The target is an HxlR-family DNA-binding transcriptional regulator from Amycolatopsis.

Target sequence: MTPQYRALLQILANKWSAPIIAELEKGPKRFGELRHNLLGVNPKVLVQTLRRLEEFGLVERKIYPTVPLHVEYSLTELGHRSTEPLRAVLAWAENYVDRCRPSTASSASLRVPAGRQPARPCPCRARTRAPS

Starting nanobody, numbered sequentially along the chain: QVQLVESGGGLVQPGGSLRLSCVASGFTESDYYSNWFRQAPGKEREFVAGVRSDDDYTYYADSVKGRFTVSRDDAKNTVYLQMNSLKPEDTGVYYCKRLSENSSSPLWGQGTQVTVSS

This is the structural model for those sequences.
Amino acid sequence: MTPQYRALLQILANKWSAPIIAELEKGPKRFGELRHNLLGVNPKVLVQTLRRLEEFGLVERKIYPTVPLHVEYSLTELGHRSTEPLRAVLAWAENYVDRCRPSTASSASLRVPAGRQPARPCPCRARTRAPS
Amino acid sequence: QVQLVESGGGLVQPGGSLRLSCVASGFTESDYYSNWFRQAPGKEREFVAGVRSDDDYTYYADSVKGRFTVSRDDAKNTVYLQMNSLKPEDTGVYYCKRLSENSSSPLWGQGTQVTVSS
Repeated sequence: MTPQYRALLQILANKWSAPIIAELEKGPKRFGELRHNLLGVNPKVLVQTLRRLEEFGLVERKIYPTVPLHVEYSLTELGHRSTEPLRAVLAWAENYVDRCRPSTASSASLRVPAGRQPARPCPCRARTRAPS
Repeated sequence: QVQLVESGGGLVQPGGSLRLSCVASGFTESDYYSNWFRQAPGKEREFVAGVRSDDDYTYYADSVKGRFTVSRDDAKNTVYLQMNSLKPEDTGVYYCKRLSENSSSPLWGQGTQVTVSS
């Protein structure tokens, strides 16, 4: 895995990258609009994330020469193309957690009266109901 | 069942016009956005234009600004792409995509062919 490939995956895995891309899929937005729509985002984190997305060519910043200056963020072509794979990975991850992530408590729990309780492994959480 | 169907494509000479329609059936959400994409043979799908339903804000790729216009008619559950001053590089299959705030998966149409050739 090349450093460049790894760096791209790291930015796409950032907490705010997917929400930012999703907001910009709805058209260009100013910084304040993004901050308002992304409840709980720290402004410094939003700036940093936008800059990194811009560095990777997923987002572009456009400055309109008006008074006062008008600045908008939008998806690039690469940014638009990233929405489908990003959404697919997120959807797969959600299904994995719901269906296959074990909810077991068989963590080295060989200790205490190893009750046959909760620790049940994958493949799907729904099939292993240890102690409830 | 929710579906998107594009229509209005065809063969047109350079400088001509076409109007594409994207009809949504079974879609009941009032807040959505709809984007148009196109794909030429051997190329990646590219963004063309879009609209947000809540404020009717339209947005365009630089290559089509001033030539293409997006509009919508909610009574018919339809989004339009008016394409004027068509160029050979506008040739491709045009797709509409729609996503609502409450949906995790976008809807895509099957596409309509636009060919600009002399």

All structures and binding outcomes here are computed rather than measured.

## Two tyrosines

Hypothetically, would Y33W+Y57F make binding worse or better? In the binder's CDR1, Y33 hydrogen-bonds to target E25 and rests against E25 and K26, while Y57 in CDR2 grazes target P28 and E72.

Far worse, by prediction. The candidate has no reliable docked structure. Both hydroxyls go at once, so neither substitution can take the blame alone.

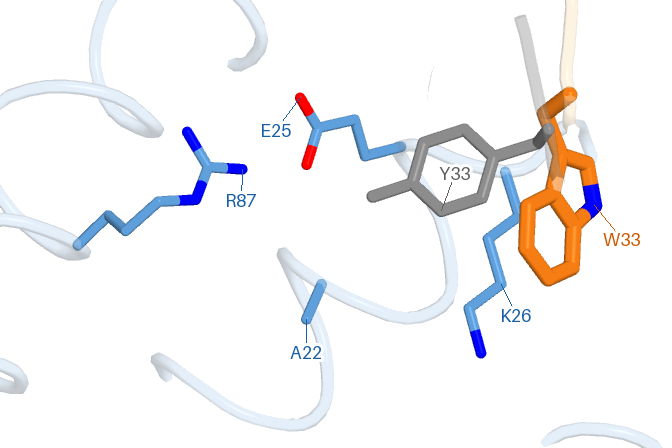
Y33W near target A22, E25, K26 and R87, with the old side chain gray, the new one orange and target residues blue. These views use one predicted model apiece and draw its polar contacts as dashes; a bond that most other predictions lack is treated as absent in the text.

## Isoleucine at 33

What is the expected outcome of Y33I, which replaces the ring lying against target E25 and K26?

Probably much weaker binding, again without a dependable pose. Isoleucine likely cannot match the broad face of an aromatic ring.

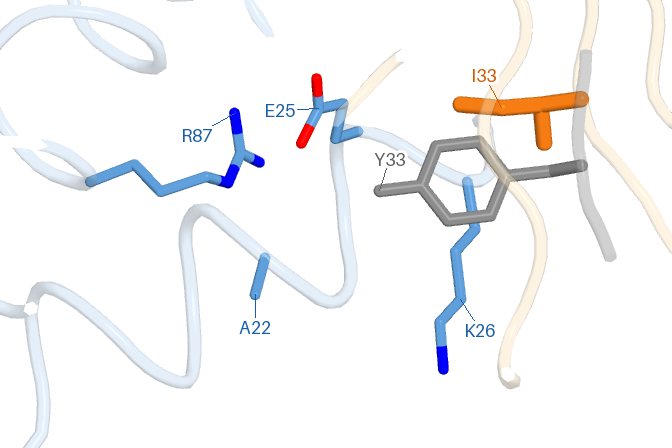
Y33I near target A22, E25, K26 and R87.

## Arginine at 57

Is binding preserved with Y57R, where the tyrosine only brushes target P28 and E72?

Preserved and improved, the prediction says. R57 forms a salt bridge with target E72. Binder R52 trades contact with target K26 for G27, the P28 backbone and a salt bridge with E33, while binder Y33 lets go of E25. The new charge pairs plausibly outweigh those losses, and this candidate becomes the parent sequence.

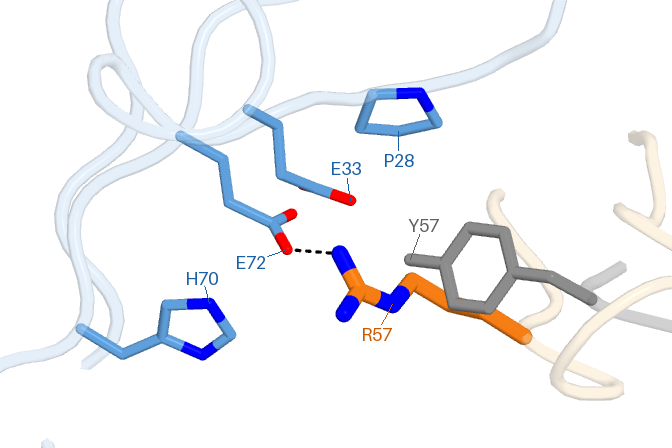
Y57R near target P28, E33, H70 and E72.

## One change in each CDR

Would Y33E+Y59N+P106H hurt or help? Binder Y33 lies against target K26, Y59 in CDR2 against G27 and P28, and P106 in CDR3 against R87.

It hurts predicted binding badly, and no clear pose emerges. Swapping three rings for more polar side chains may give up too much packing.

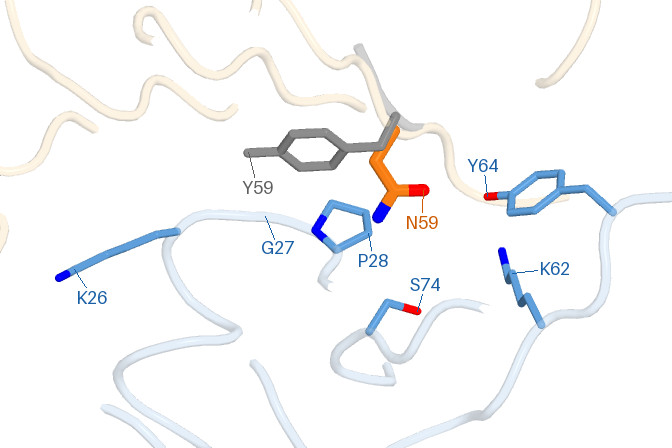
Y59N laid onto the parent's pose, near target K26, G27, P28, K62, Y64 and S74.

## Tryptophan at 33

What should we expect from Y33W alone, now that the tyrosine leans only on target K26?

Probably much weaker binding, with no trustworthy placement. The larger ring may not fit among its present neighbors.

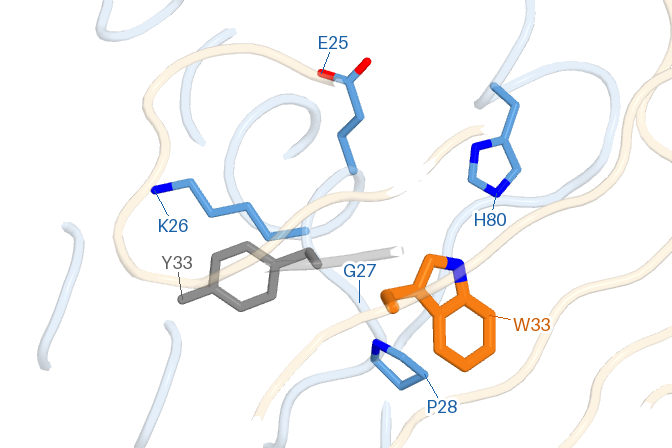
Y33W near target E25, K26, G27, P28 and H80.

## The end of CDR3

Does binding survive S104F+S105R+P106L? All three binder residues meet target R87: S104 through a backbone hydrogen bond, S105 faintly and P106 by packing.

No, predicted binding falls sharply and the pose is uncertain. Losing proline's rigidity or putting an arginine beside R87 could each contribute.

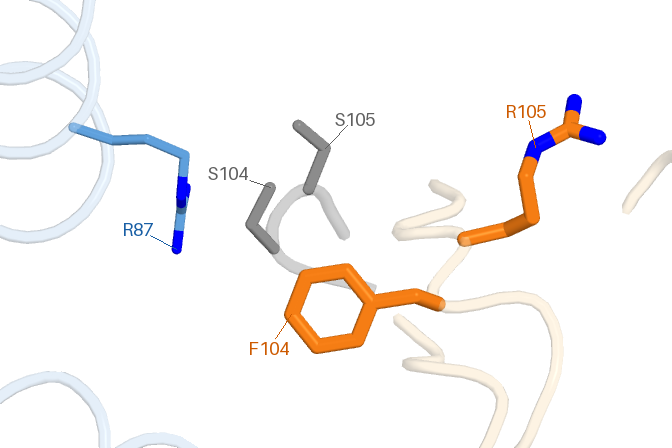
S104F and S105R laid onto the parent's pose, near target R87.

## Positive charges in CDR2

Would R52K+Y59R make binding worse or better? Binder R52 touches target G27, bonds to the P28 backbone and pairs with E33, despite nearby K29. Binder Y59 covers G27 and P28.

Far worse in the model, which finds no convincing complex. Lysine offers fewer hydrogen bonds than arginine, and extra positive charge may sit poorly near target K26 and K29.

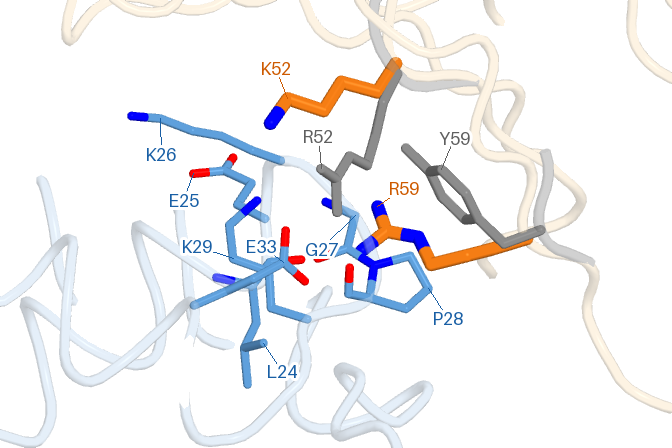
Y59R and R52K laid onto the parent's pose, near target L24, E25, K26, G27, P28, K29 and E33.

## Hydrophobic side chains at 52, 59 and 104

What is the expected outcome of R52Y+Y59L+S104W? Binder R52 and Y59 hold the target's G27–P28 loop, and the S104 backbone bonds to target R87.

Probably greatly diminished binding, with no settled pose. Tyrosine cannot reproduce the salt bridge to target E33, though any of the substitutions could be responsible.

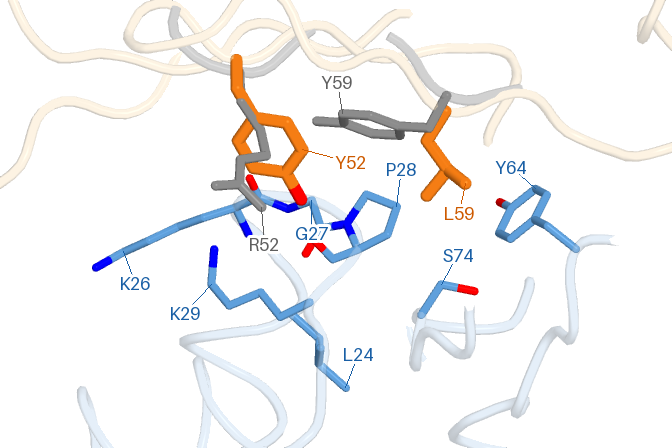
R52Y and Y59L laid onto the parent's pose, near target L24, K26, G27, P28, K29, Y64 and S74.

## Threonine at 99

Is binding preserved with L99T, in CDR3, where the leucine presses against target E25?

No, it is predicted to drop. T99 hardly reaches E25, although binder E101 gains contact with target K26. Threonine may surrender leucine's packing with too little in return.

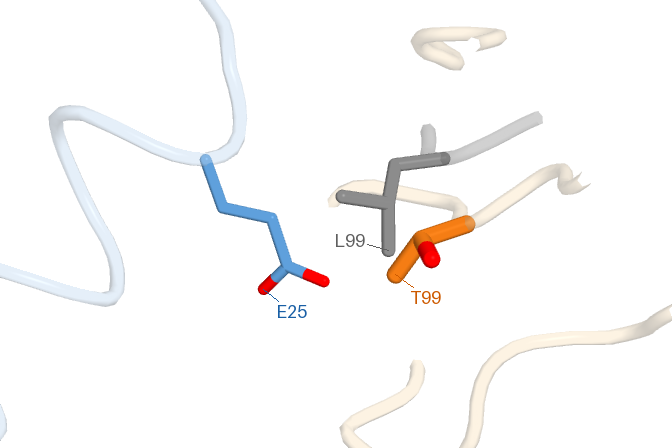
L99T near target E25.

## Positions 57 and 104

Would R57T+S104F weaken or strengthen binding? Binder R57 pairs with target E72, and the S104 backbone bonds to target R87.

It weakens predicted binding greatly, leaving the docking unresolved. Threonine is probably too short to reach E72, but phenylalanine's part is unknown.

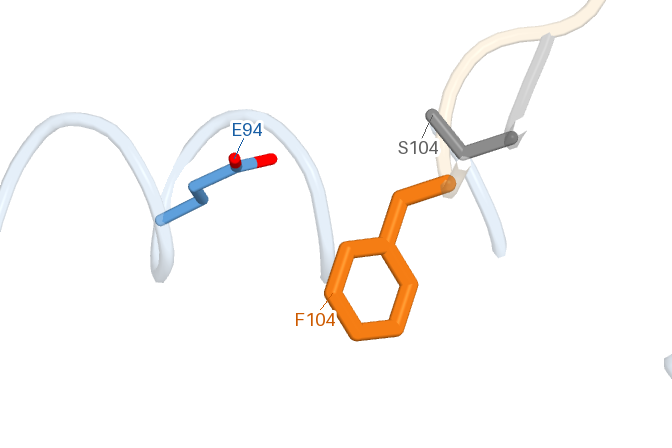
S104F near target E94.

## Positions 34 and 102

What should we expect from S34A+N102D? Neither binder S34 in CDR1 nor N102 in CDR3 has steady contact with the target.

Probably improved binding. The new residues make no lasting contact either, and binder D54 comes near the like-charged target E33, so the contacts don't explain the gain. Both substitutions join the parent sequence.

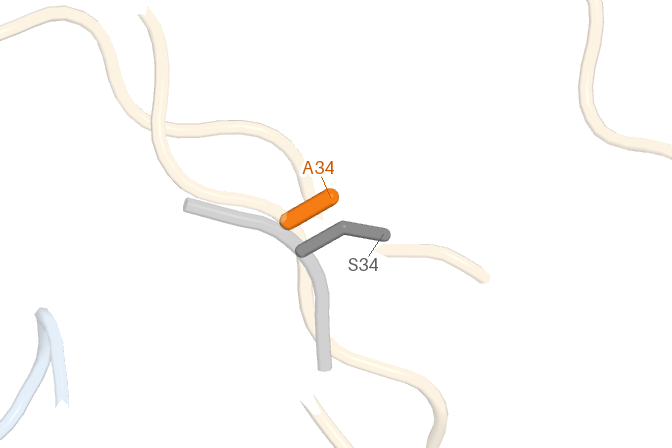
S34A, with no target residue close enough to draw.

## Tryptophan beside A34

Is binding preserved with Y33W in this new parent, whose tyrosine still rests on target K26?

No, it is predicted to fall steeply, with no credible pose. S34A+N102D is apparently not enough to accommodate the larger ring.

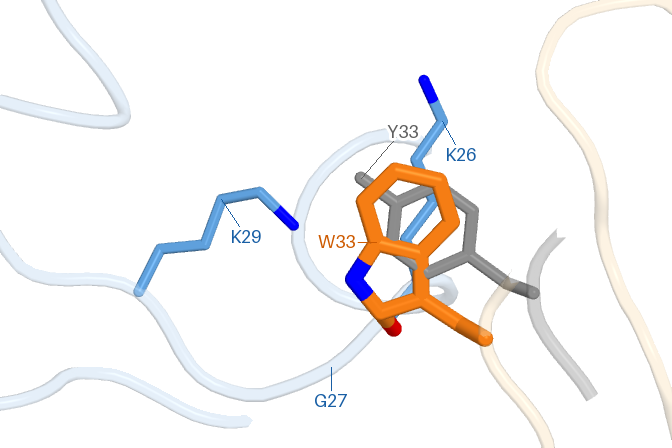
Y33W near target K26, G27 and K29.

## Positions 33, 57 and 99

Would Y33W+R57Y+L99G make binding worse or better? Binder Y33 touches target K26, R57 pairs with target E72, and L99 now lies against target E25 and K26.

Better, by prediction. W33 covers E25 and K26, Y57 rests on P28 and hydrogen-bonds to E72, and G99 has no steady contact. Binder R52 gains a bond to the K26 backbone, Y59 reaches K26 and K97 bonds to target T83. Binder S104 loses its bond to R87, and D54 leaves target E33.

Perhaps removing leucine makes room for tryptophan on the same patch, though no candidate isolates that effect. All three substitutions enter the parent sequence.

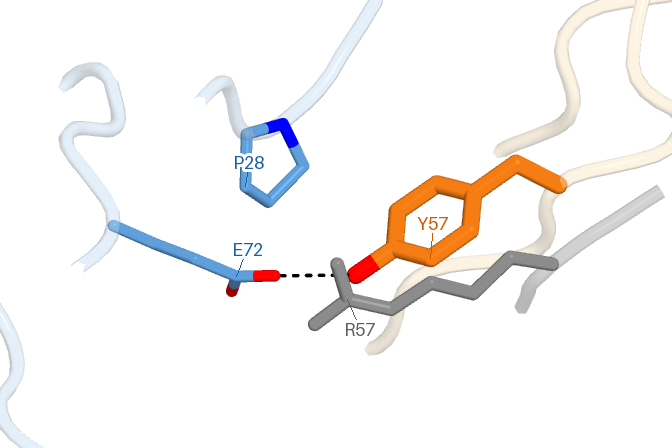
R57Y near target P28 and E72.

## Positions 52, 102 and 104

What is the expected outcome of R52P+D102G+S104Q? Binder R52 lies along target K26 and bonds to the K26 and P28 backbone. Binder D102 has no steady contact, and S104 skims target R87.

Probably much weaker binding. P52 only grazes K26, and binder Y59 loses that contact, while G102 and Q104 engage no more than their predecessors. Proline's inability to donate hydrogen bonds is the likeliest cause, though it isn't isolated.

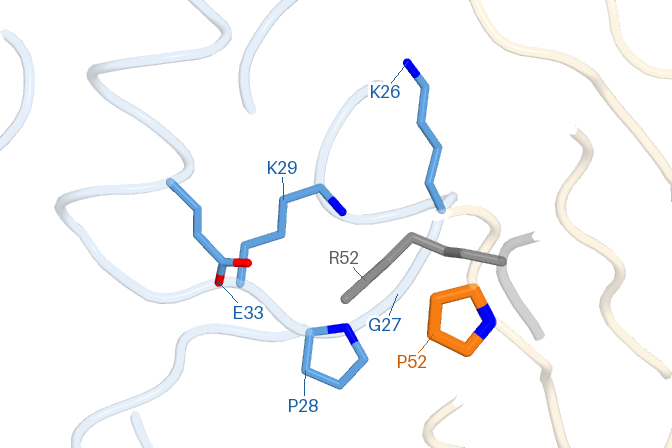
R52P near target K26, G27, P28, K29 and E33.

## Positions 97 and 105

Does binding survive K97D+S105Q? In CDR3, K97 forms salt bridges with target E25 and E84 and bonds to T83, while S105 brushes target R87.

No, predicted binding drops heavily and no firm pose remains. An aspartate between two glutamates likely turns attraction into repulsion, although S105Q may contribute.

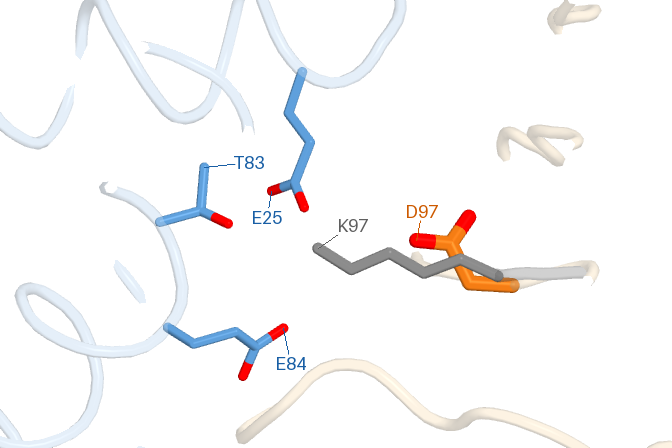
K97D laid onto the parent's pose, near target E25, T83 and E84.

## Arginine at 33

Would W33R hurt or help, given that the tryptophan spans target E25 and K26?

It hurts predicted binding severely, with no dependable docking. Arginine could pair with E25, but it would also face K26, and it probably cannot replace the ring's packing.

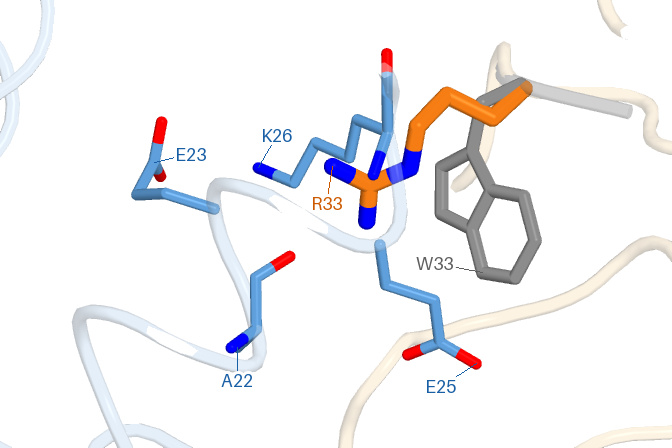
W33R laid onto the parent's pose, near target A22, E23, E25 and K26.

## Positions 33, 104 and 105

What should we expect from W33Y+S104Y+S105N? Binder W33 covers target E25 and K26, and both serines lightly touch target R87.

Probably diminished binding. Y33 keeps both contacts, the Y104 backbone bonds to R87, and N105 remains marginal. The contacts don't explain the decline, though tyrosine may fill the space near G99 less well.

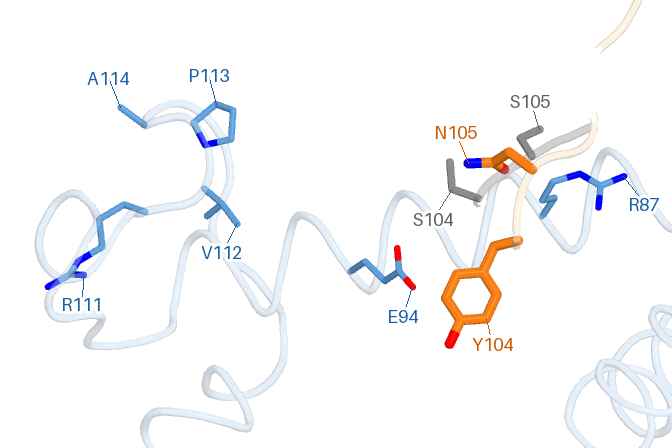
S104Y and S105N near target R87, E94, R111, V112, P113 and A114.

## What the predictions favor

The best design is the start plus Y33W+S34A+L99G+N102D, with tyrosine back at 57. It has a confidently modelled interface and is predicted to bind far better than the start.

Final sequence: QVQLVESGGGLVQPGGSLRLSCVASGFTESDYWANWFRQAPGKEREFVAGVRSDDDYTYYADSVKGRFTVSRDDAKNTVYLQMNSLKPEDTGVYYCKRGSEDSSSPLWGQGTQVTVSS

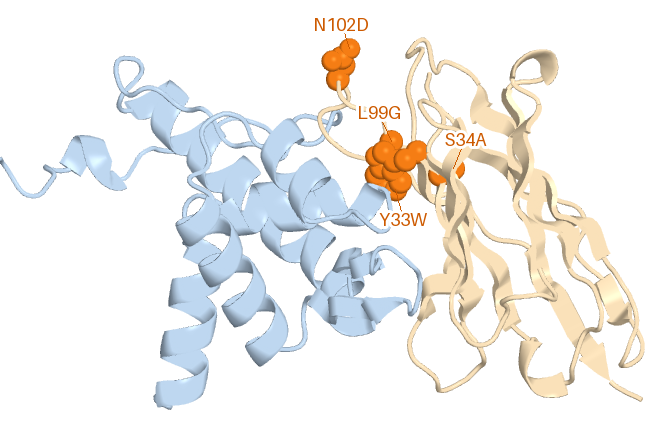
The final complex, with the target pale blue, the binder pale orange and side chains that differ from the start as orange spheres.

The predictions favor an aromatic ring at binder position 33, over target E25 and K26. Tryptophan succeeds only in the company of G99 and Y57, while isoleucine and arginine fare poorly. Along the target's K26–P28 stretch, they favor R52 for backbone hydrogen bonds and Y59 for packing. Position 57 suits a long side chain that can bond to target E72, whether arginine or tyrosine.

In CDR3, the favored design places K97 between target E25 and E84, E101 by K26 and P106 against R87. Its framework also contributes, with F37 and F47 on target H80, W108 bonding to E84 and D62 pairing with target K62, though E101 and these framework residues are never varied. A34 and D102 are favored as a pair, for reasons that remain unclear.

The predictions argue against an acid at 97, replacing R52 or Y59, and enlarging S104 or S105, although all that evidence comes from combined substitutions. They also caution against judging a residue apart from its neighbors, since tryptophan at 33 appears both in some of the poorest candidates and in the best.